# Editing a minibinder against bacterial SsrA-binding protein

The starting design is a 63-residue minibinder that lays one of its strands alongside a strand of the target, bacterial SsrA-binding protein. Every structure and outcome here comes from computational prediction, and none has been confirmed by experiment.

Target sequence: MRSSPSTPARPQAHPRHQGCHPVRKILLRNRTVHHNYDIIKSYEAGLVLKGWEVKSLRQGQGAVKDSFAKENQGTLMIENLYIPPYKNAPKSGEGQSRRPRNILLHAKEINKLKNAASNPGTTIAVIQIYLTPKGKIKAEIGIASGKTKHDKREALKKKDWQRQKQRLLKKDVRF

Starting design: EPEYAEASPEAEARMYRFIQRQRRKGKSNEEIAAMLNRRFKGYVVYVDKYGAIVIMPKELAAQ

Co-folded model of the target and the binder:
């Protein structure tokens, strides 16, 4: 009887998340998306970046919090992603800090995102931008479902009350 | 015993080699993340709900 190596113990399974690299260094994180949305499913996507943008991101520069993803005719883009030029960056990067950038996903995945986003209260979110061990910059793009309006209204009411209270206290201290 | 106090490309390269070695030894990703947190103080390392090792510079994690 030949010995078979066919059944090594399976590694522990975690829920499948659709292809995000299993070792990632976070470059930019969108914390507000988790405040406003539940992430139903996400995908690892490539980005079309210029060389100076890669260097700026690797230096820890940029912001994703104000960005959003937009689909048009099968093309998906990140809008309003902020990547500033690094010190001594090429002049060609001037005025390009918030340019639209193409998201690279398979057409099947773009269609899933588009179809999910057609539901009321659901959008395509940019969750994080990260570096793989091979040095590739990727984005996590997700189907984001809005939290209930009641939960948002309660949080806004508490924040507005705290602001109003602080303003009233400051007026009393005014000389 | 922390080997690296700050985030740097050199620390990241050592982190990736460390992950590879520990995976060859059969360590779980959770065990590896715990070891990385002890040795690389410039980072926060965790395992997400999908089992991936996530490496975050400490400054970003504090936001």
């Amino acid at each position: 009887m030949r010995s078979s190596p066919s059944t090594p113990a399976r590694p522990q399974a975690h829920p499948r998340h659709q292809g995000c690299h299993p070792v990632r260094k976070i470059l930019l994180r969108n914390r507000t998306v988790h405040h406003n949305y539940d992430i139903i499913k996400s995908y690892e996507a490539g980005l079309v970046l210029k060389g100076w943008e890669v260097k700026s991101l690797r230096q820890g520069q940029g912001a994703v919090k104000d960005s959003f993803a937009k689909e048009n005719q099968g093309t998906l883009m990140i809008e309003n992603l902020y990547i500033p030029p690094y010190k001594n960056a090429p002049k060609s990067g001037e005025g390009q800090s918030r340019r639209p950038r193409n998201i690279l996903l398979h057409a099947k995945e773009i269609n899933k995102l588009k179809n999910a986003a057609s539901n009321p209260g659901t959008t395509i979110a940019v969750i994080q931008i990260y570096l793989t061990p091979k040095g590739k910059i990727k984005a996590e793009i997700g189907i984001a479902s809005g939290k209930t309006k009641h939960d948002k209204r309660e949080a806004l009411k508490k924040k507005d009350w705290q602001r109003q209270k602080q303003r009233l206290l400051k007026k009393d201290v005014r000389f | 015993e922390p080997e690296y106090a700050e985030a740097s490309p050199e620390a990241e390269a050592r982190m990736y080699r460390f992950i590879q070695r520990q995976r060859r030894k059969g360590k779980s990703n959770e065990e590896i993340a715990a070891m990385l947190n002890r040795r690389f103080k410039g980072y926060v390392v965790y395992v997400d709900k999908y089992g991936a090792i996530v490496i975050m510079p400490k400054e970003l994690a504090a936001q």

Binder I53 and I55 form backbone hydrogen bonds with target P22, R24 and I26. From the binder's first helix, E12 makes a salt bridge with target K25, and Y16 rests against target V23 and P133. Binder D48 pairs with target R24, while the binder's C-terminal end reaches target R29 and R31.

Each variant is built on and compared with the template, the best design up to that point.

## V54D and A61Y

With V54D and A61Y, the variant ranks far worse and has no reliable pose. Binder V54 lies against target I26, whereas binder A61 only grazes target R29. A carboxylate beside isoleucine is a plausible liability, though the bulky tyrosine may also contribute. The starting design remains the template.

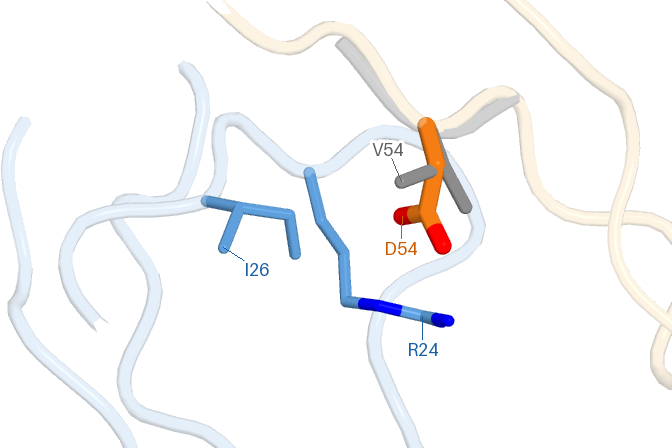
V54D overlaid on the template's pose near target R24 and I26, with the old side chain gray, the new one orange and target residues blue. In every panel, a dashed line is a polar contact in that particular model; the discussion ignores those that don't recur across predictions.

## K49S

K49S underperforms in silico and is dropped. Binder K49 sits in a loop without lasting contact with the target, yet the serine variant cannot be placed with confidence. The contacts do not explain the loss.

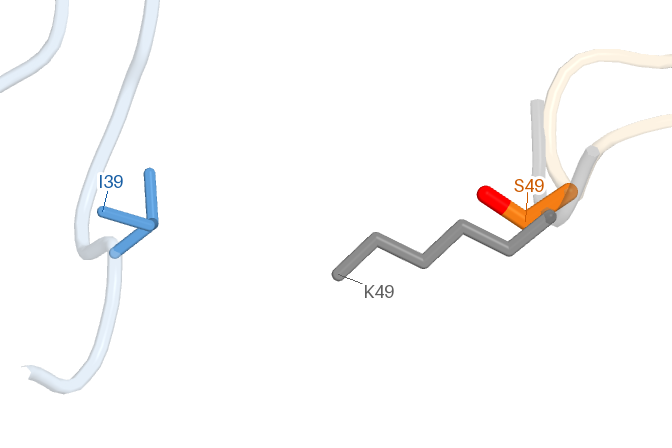
K49S shown with target I39.

## I55S

Predicted affinity decreases sharply with I55S, so the template stands. Binder I55 pairs its backbone with target R24 and I26 and leans its side chain on K25. Serine could make the same backbone bonds, but no dependable pose emerges, suggesting that this position needs nonpolar bulk or a residue better suited to a strand.

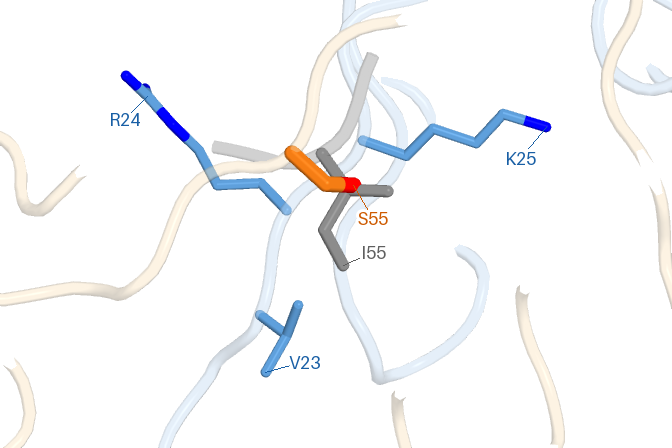
I55S beside target V23, R24 and K25.

## V47K and Y50H

The V47K and Y50H variant ranks far below the template and is discarded. Binder V47 has no regular target contact, while loop residue Y50 lies against target H17. Lysine may unsettle the binder's first strand, or histidine may replace tyrosine poorly. The pose is too uncertain to tell.

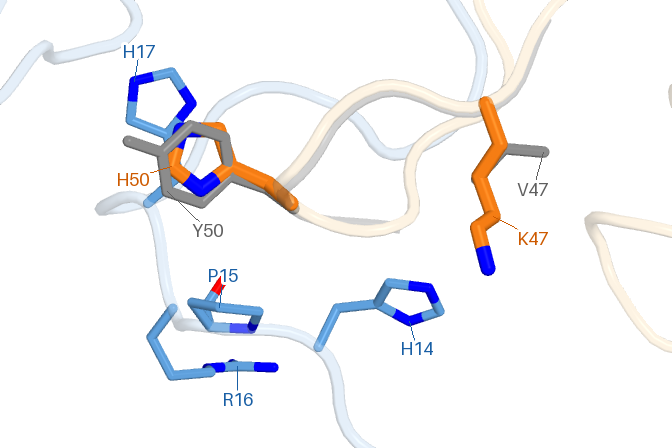
Y50H and V47K overlaid on the template's pose near target H14, P15, R16 and H17.

## E12D

E12D outperforms the starting design in silico and becomes the template. The shorter acid gives up packing on target K25 but keeps that salt bridge, adds another with target R58 and touches L131. Binder Y16 gains contacts with target L131 and T132, and binder Y43 hydrogen-bonds to K25, although binder I19 and P57 lose their packing. Aspartate seems to place its charge better between the basic residues.

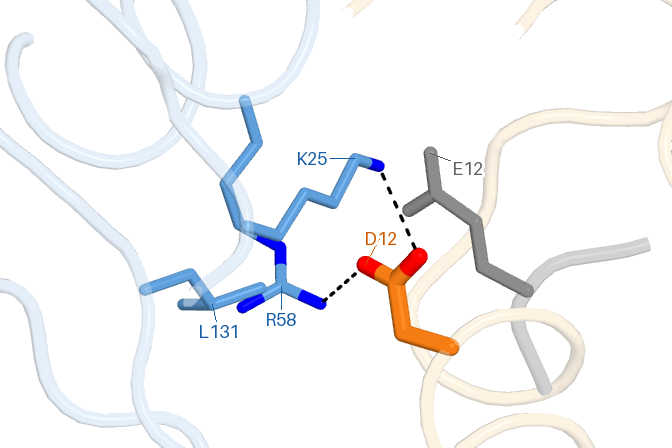
E12D among target K25, R58 and L131.

## R14A and P57S

R14A with P57S brings a large increase in predicted affinity, and both edits carry forward. Binder position 14 has no persistent target contact before or after, and position 57 merely trades a glancing touch on target I26 for one on K25.

The pose shifts, however. Binder D12 now packs against target K25, binder Y16 bonds to that residue's backbone, and binder I53 meets target V23, while the Y43 bond disappears. The benefit is probably indirect and cannot be assigned to either edit.

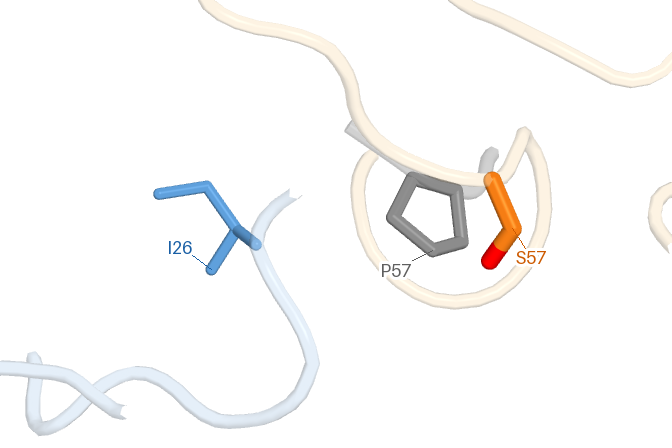
P57S next to target I26.

## L60E and Q63D

Together, L60E and Q63D rank far worse, and neither is kept. Binder L60 covers target I26 and makes a backbone bond to R29. Glutamate exchanges these for salt bridges with target R29 and R31 and a backbone bond to R31. Meanwhile, binder position 63 loses its own bond to R31. The new charge pairs may be too exposed to solvent to repay those losses.

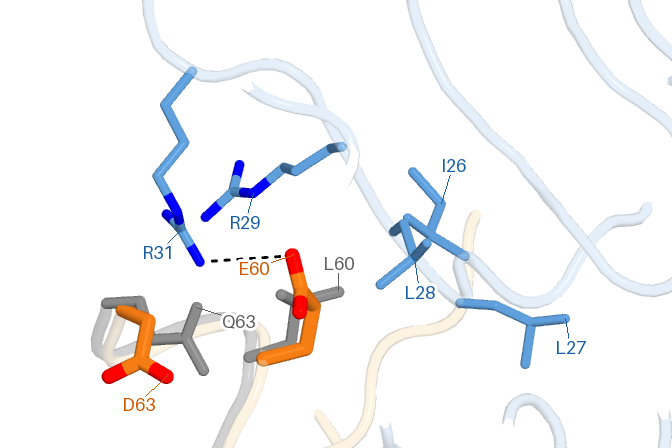
L60E and Q63D along target I26, L27, L28, R29 and R31.

## Y50L and A52V

Y50L plus A52V underperforms in silico, leaving the template unchanged. Binder Y50 lies against target R16 and H17 and hydrogen-bonds to H17, while leucine holds no stable contact. Valine at binder position 52 extends alanine's contact with target P22 to V23 and R24. The pose moves, and binder D12 loses target L131 while Y16 loses its bonds to the target backbone. Either the missing tyrosine or crowding by valine could be responsible.

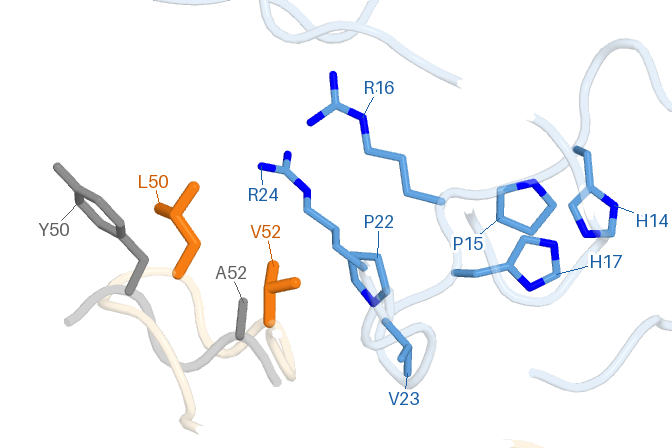
Y50L and A52V with target residues H14 to H17 and P22 to R24.

## I55M and E59A

Predicted affinity increases with I55M and E59A, making this variant the template. Methionine at binder position 55 preserves the strand pairing and the contact with target K25, and also reaches R24. Its flexible, nonpolar side chain may suit the hydrocarbon stems of these basic residues. Binder position 59 stays clear of the target, but an indirect contribution cannot be excluded.

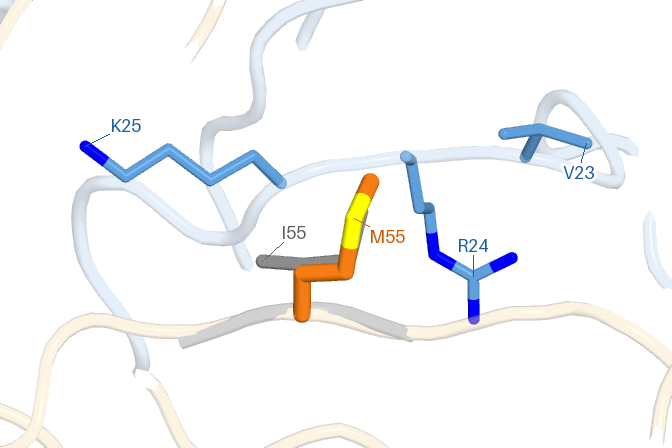
I55M near target V23, R24 and K25, with the old binder laid onto the new pose.

## D12Q and Q63S

The pair D12Q and Q63S ranks far worse and is set aside. Neutral glutamine at binder position 12 keeps target L131 but loses the packing and salt bridge with K25. Serine at 63 retains the backbone bond to target R31.

In the shifted pose, binder A7 meets target R58 and binder Y43 bonds to K25, but Y16 loses its hydrogen bonds and M55 leaves target R24. The lost charge is the likelier cause, though it is not tested alone.

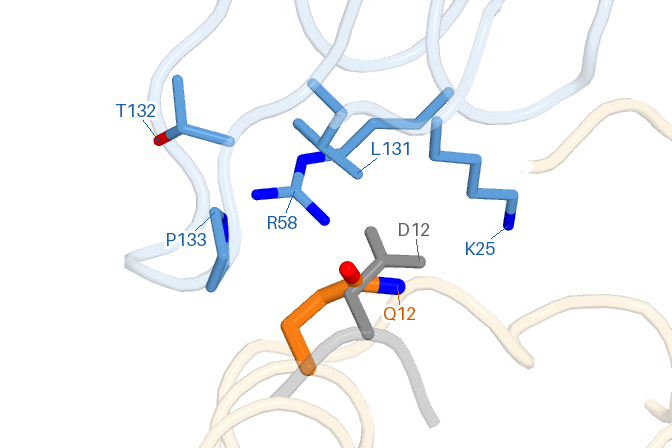
D12Q near target K25, R58 and L131, with the old binder laid onto the new pose.

## Y16F and K58L

Y16F with K58L outperforms the template in silico and replaces it. Without the hydroxyl, binder position 16 no longer bonds to the backbone of target K25 and L131. The ring still contacts target V23, L131, T132 and P133 and adds R24, suggesting that packing matters more here than those bonds. Binder position 58 makes no consistent target contact in either form, and its share of the gain is unknown.

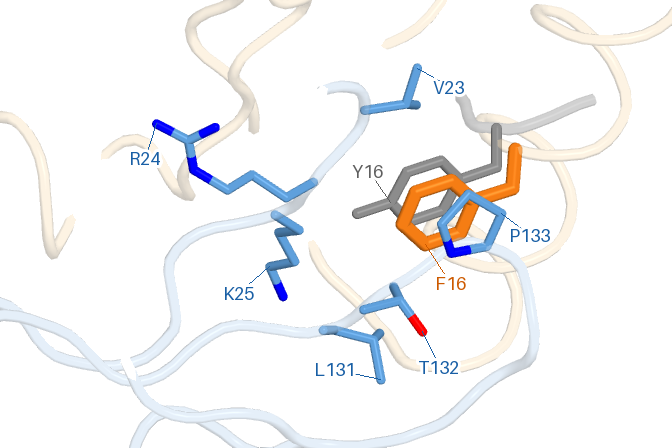
Y16F among target V23, R24, K25, L131, T132 and P133.

## F16L and M55K

F16L and M55K cause a steep decrease in predicted affinity and are not retained. No credible pose is found. Leucine removes the binder's ring from the patch around target V23 and P133, while lysine puts a positive charge where methionine lay against target R24 and K25. Poorer filling and repulsion are both plausible.

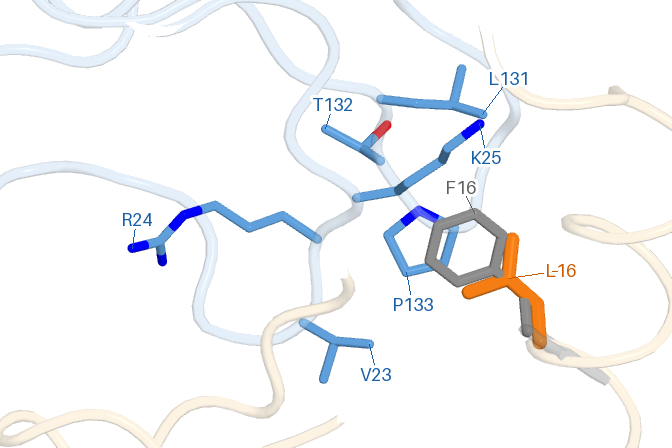
F16L overlaid on the template's pose near target V23, R24 and P133.

## F16L and L60F

Combined with L60F, F16L ranks far worse, and the template stays. The binder loses its ring at 16 and gains one at 60, where leucine lay against target I26. Its placement becomes uncertain. The shared F16L edit is suspect, though the larger residue at 60 may also fit poorly.

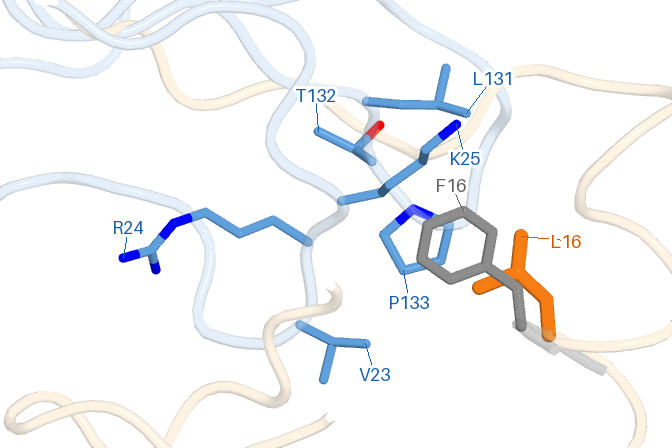
F16L overlaid on the template's pose beside target V23, L131 and P133.

## L60D

L60D ranks about level with the template and is not adopted. Aspartate gives up target I26, and its backbone bond goes to target R31 instead of R29. Binder F16 gains target K25 as M55 loses R24. Leucine therefore looks dispensable, and the earlier drop with L60E and Q63D may owe more to Q63D or to glutamate's length than to an acid at 60.

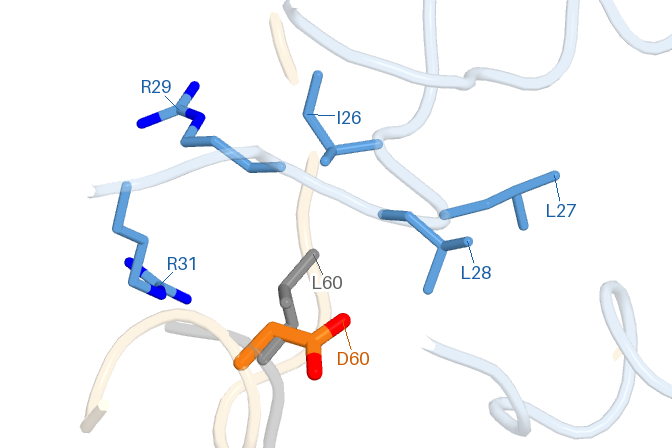
L60D along target I26, L27, L28, R29 and R31.

## F16L and A52M

F16L with A52M underperforms by a wide margin in silico, so the template holds. Of phenylalanine's target contacts, leucine keeps only P133. Methionine at binder position 52 reaches beyond target P22 to H17 and R24, and the pose shifts.

Binder Y43 and I53 gain contacts, but the salt bridge from binder D48 to target R24 is lost, as is packing by binder D12 and M55. Leucine appears too small for its patch, and methionine may crowd its own.

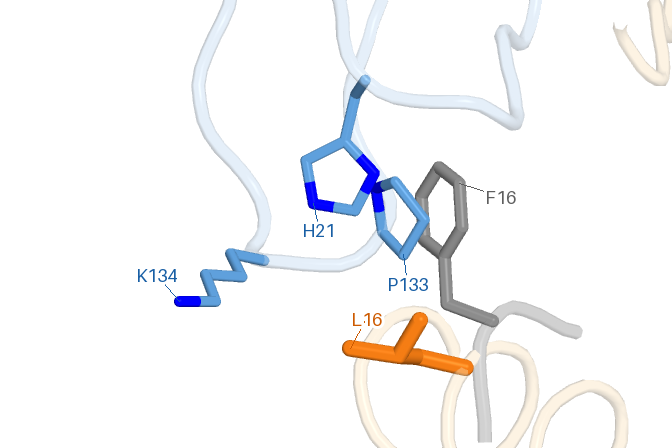
F16L near target H21, P133 and K134, with the old binder laid onto the new pose.

## F16Y and M56I

Predicted affinity decreases greatly with F16Y and M56I, and both are left behind. Tyrosine at binder position 16 regains its bond to the backbone of target L131 but stops packing on L131 and R24, and binder I19 loses target V23. Isoleucine at 56 touches target I26 and R29, as methionine does. Since earlier templates carry tyrosine, the branched isoleucine may share the blame, but the contacts hardly explain so large a drop.

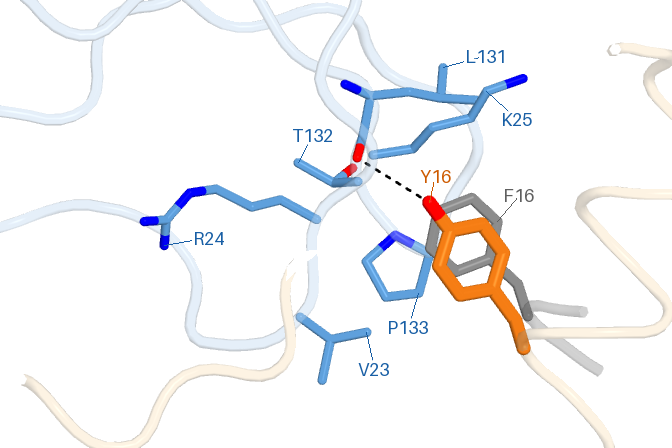
F16Y among target V23, R24, K25, L131, T132 and P133.

## V54K and L60I

V54K with L60I ranks far worse, gives no trustworthy pose and is dropped. Binder V54 and L60 both lie against target I26. Because position 60 tolerates even aspartate, lysine at 54 is the stronger suspect: it brings a charge to a nonpolar contact on an already basic surface.

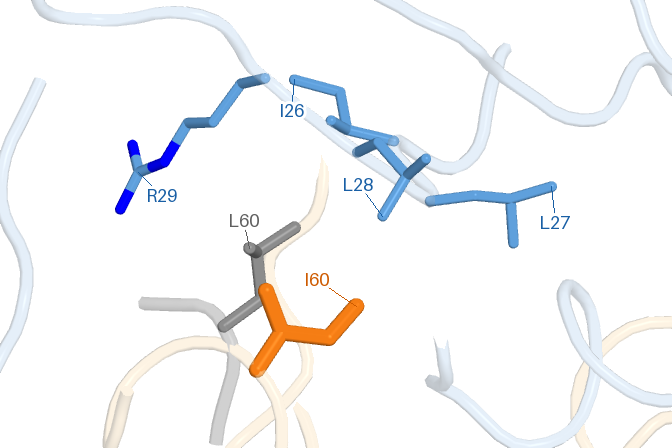
L60I overlaid on the template's pose near target I26, L27, L28 and R29.

## The final design

The best design overall is the Y16F and K58L variant, which also carries E12D, R14A, I55M, P57S and E59A. It ranks far better than the start, and its interface is predicted with confidence.

Final design: EPEYAEASPEADAAMFRFIQRQRRKGKSNEEIAAMLNRRFKGYVVYVDKYGAIVMMSLALAAQ

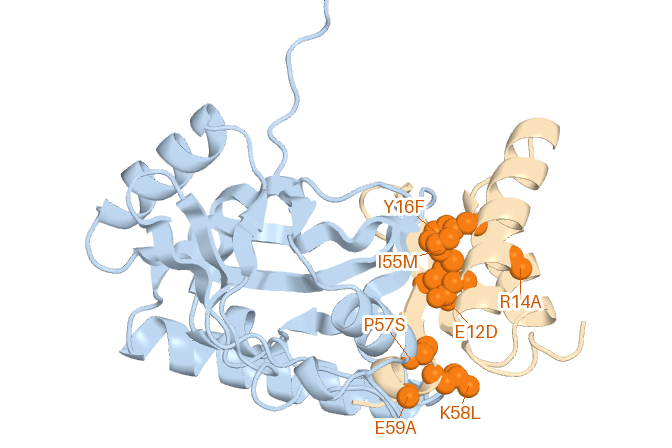
The final complex, with the target pale blue, the binder pale orange and the side chains that differ from the start as orange spheres.

## What this target wants from a binder

The predictions favor a binder strand paired with target P22, R24 and I26 through the backbone of positions 53 and 55. Its side chains are best kept nonpolar: alanine at 52 against target P22, valine at 54 against I26, methionine at 55 along R24 and K25, and methionine at 56 against I26 and R29.

On the binder's first helix, they favor aspartate at 12, facing target K25 and R58, and an aromatic ring at 16 over target V23 and L131 to P133, with phenylalanine in the best design. Binder D48 supplies another salt bridge, to target R24. Position 60 accepts leucine or aspartate, while glutamine at 63 keeps a backbone bond to target R31.

The predictions argue against serine at binder position 49 or 55. They also discourage charges at 54, lysine at 55, leucine at 16, larger residues at 52, replacing Y50 and neutralizing position 12, although these are seen only in paired edits. Extra salt bridges at the binder's C-terminal end bring no predicted gain in the variant that forms them.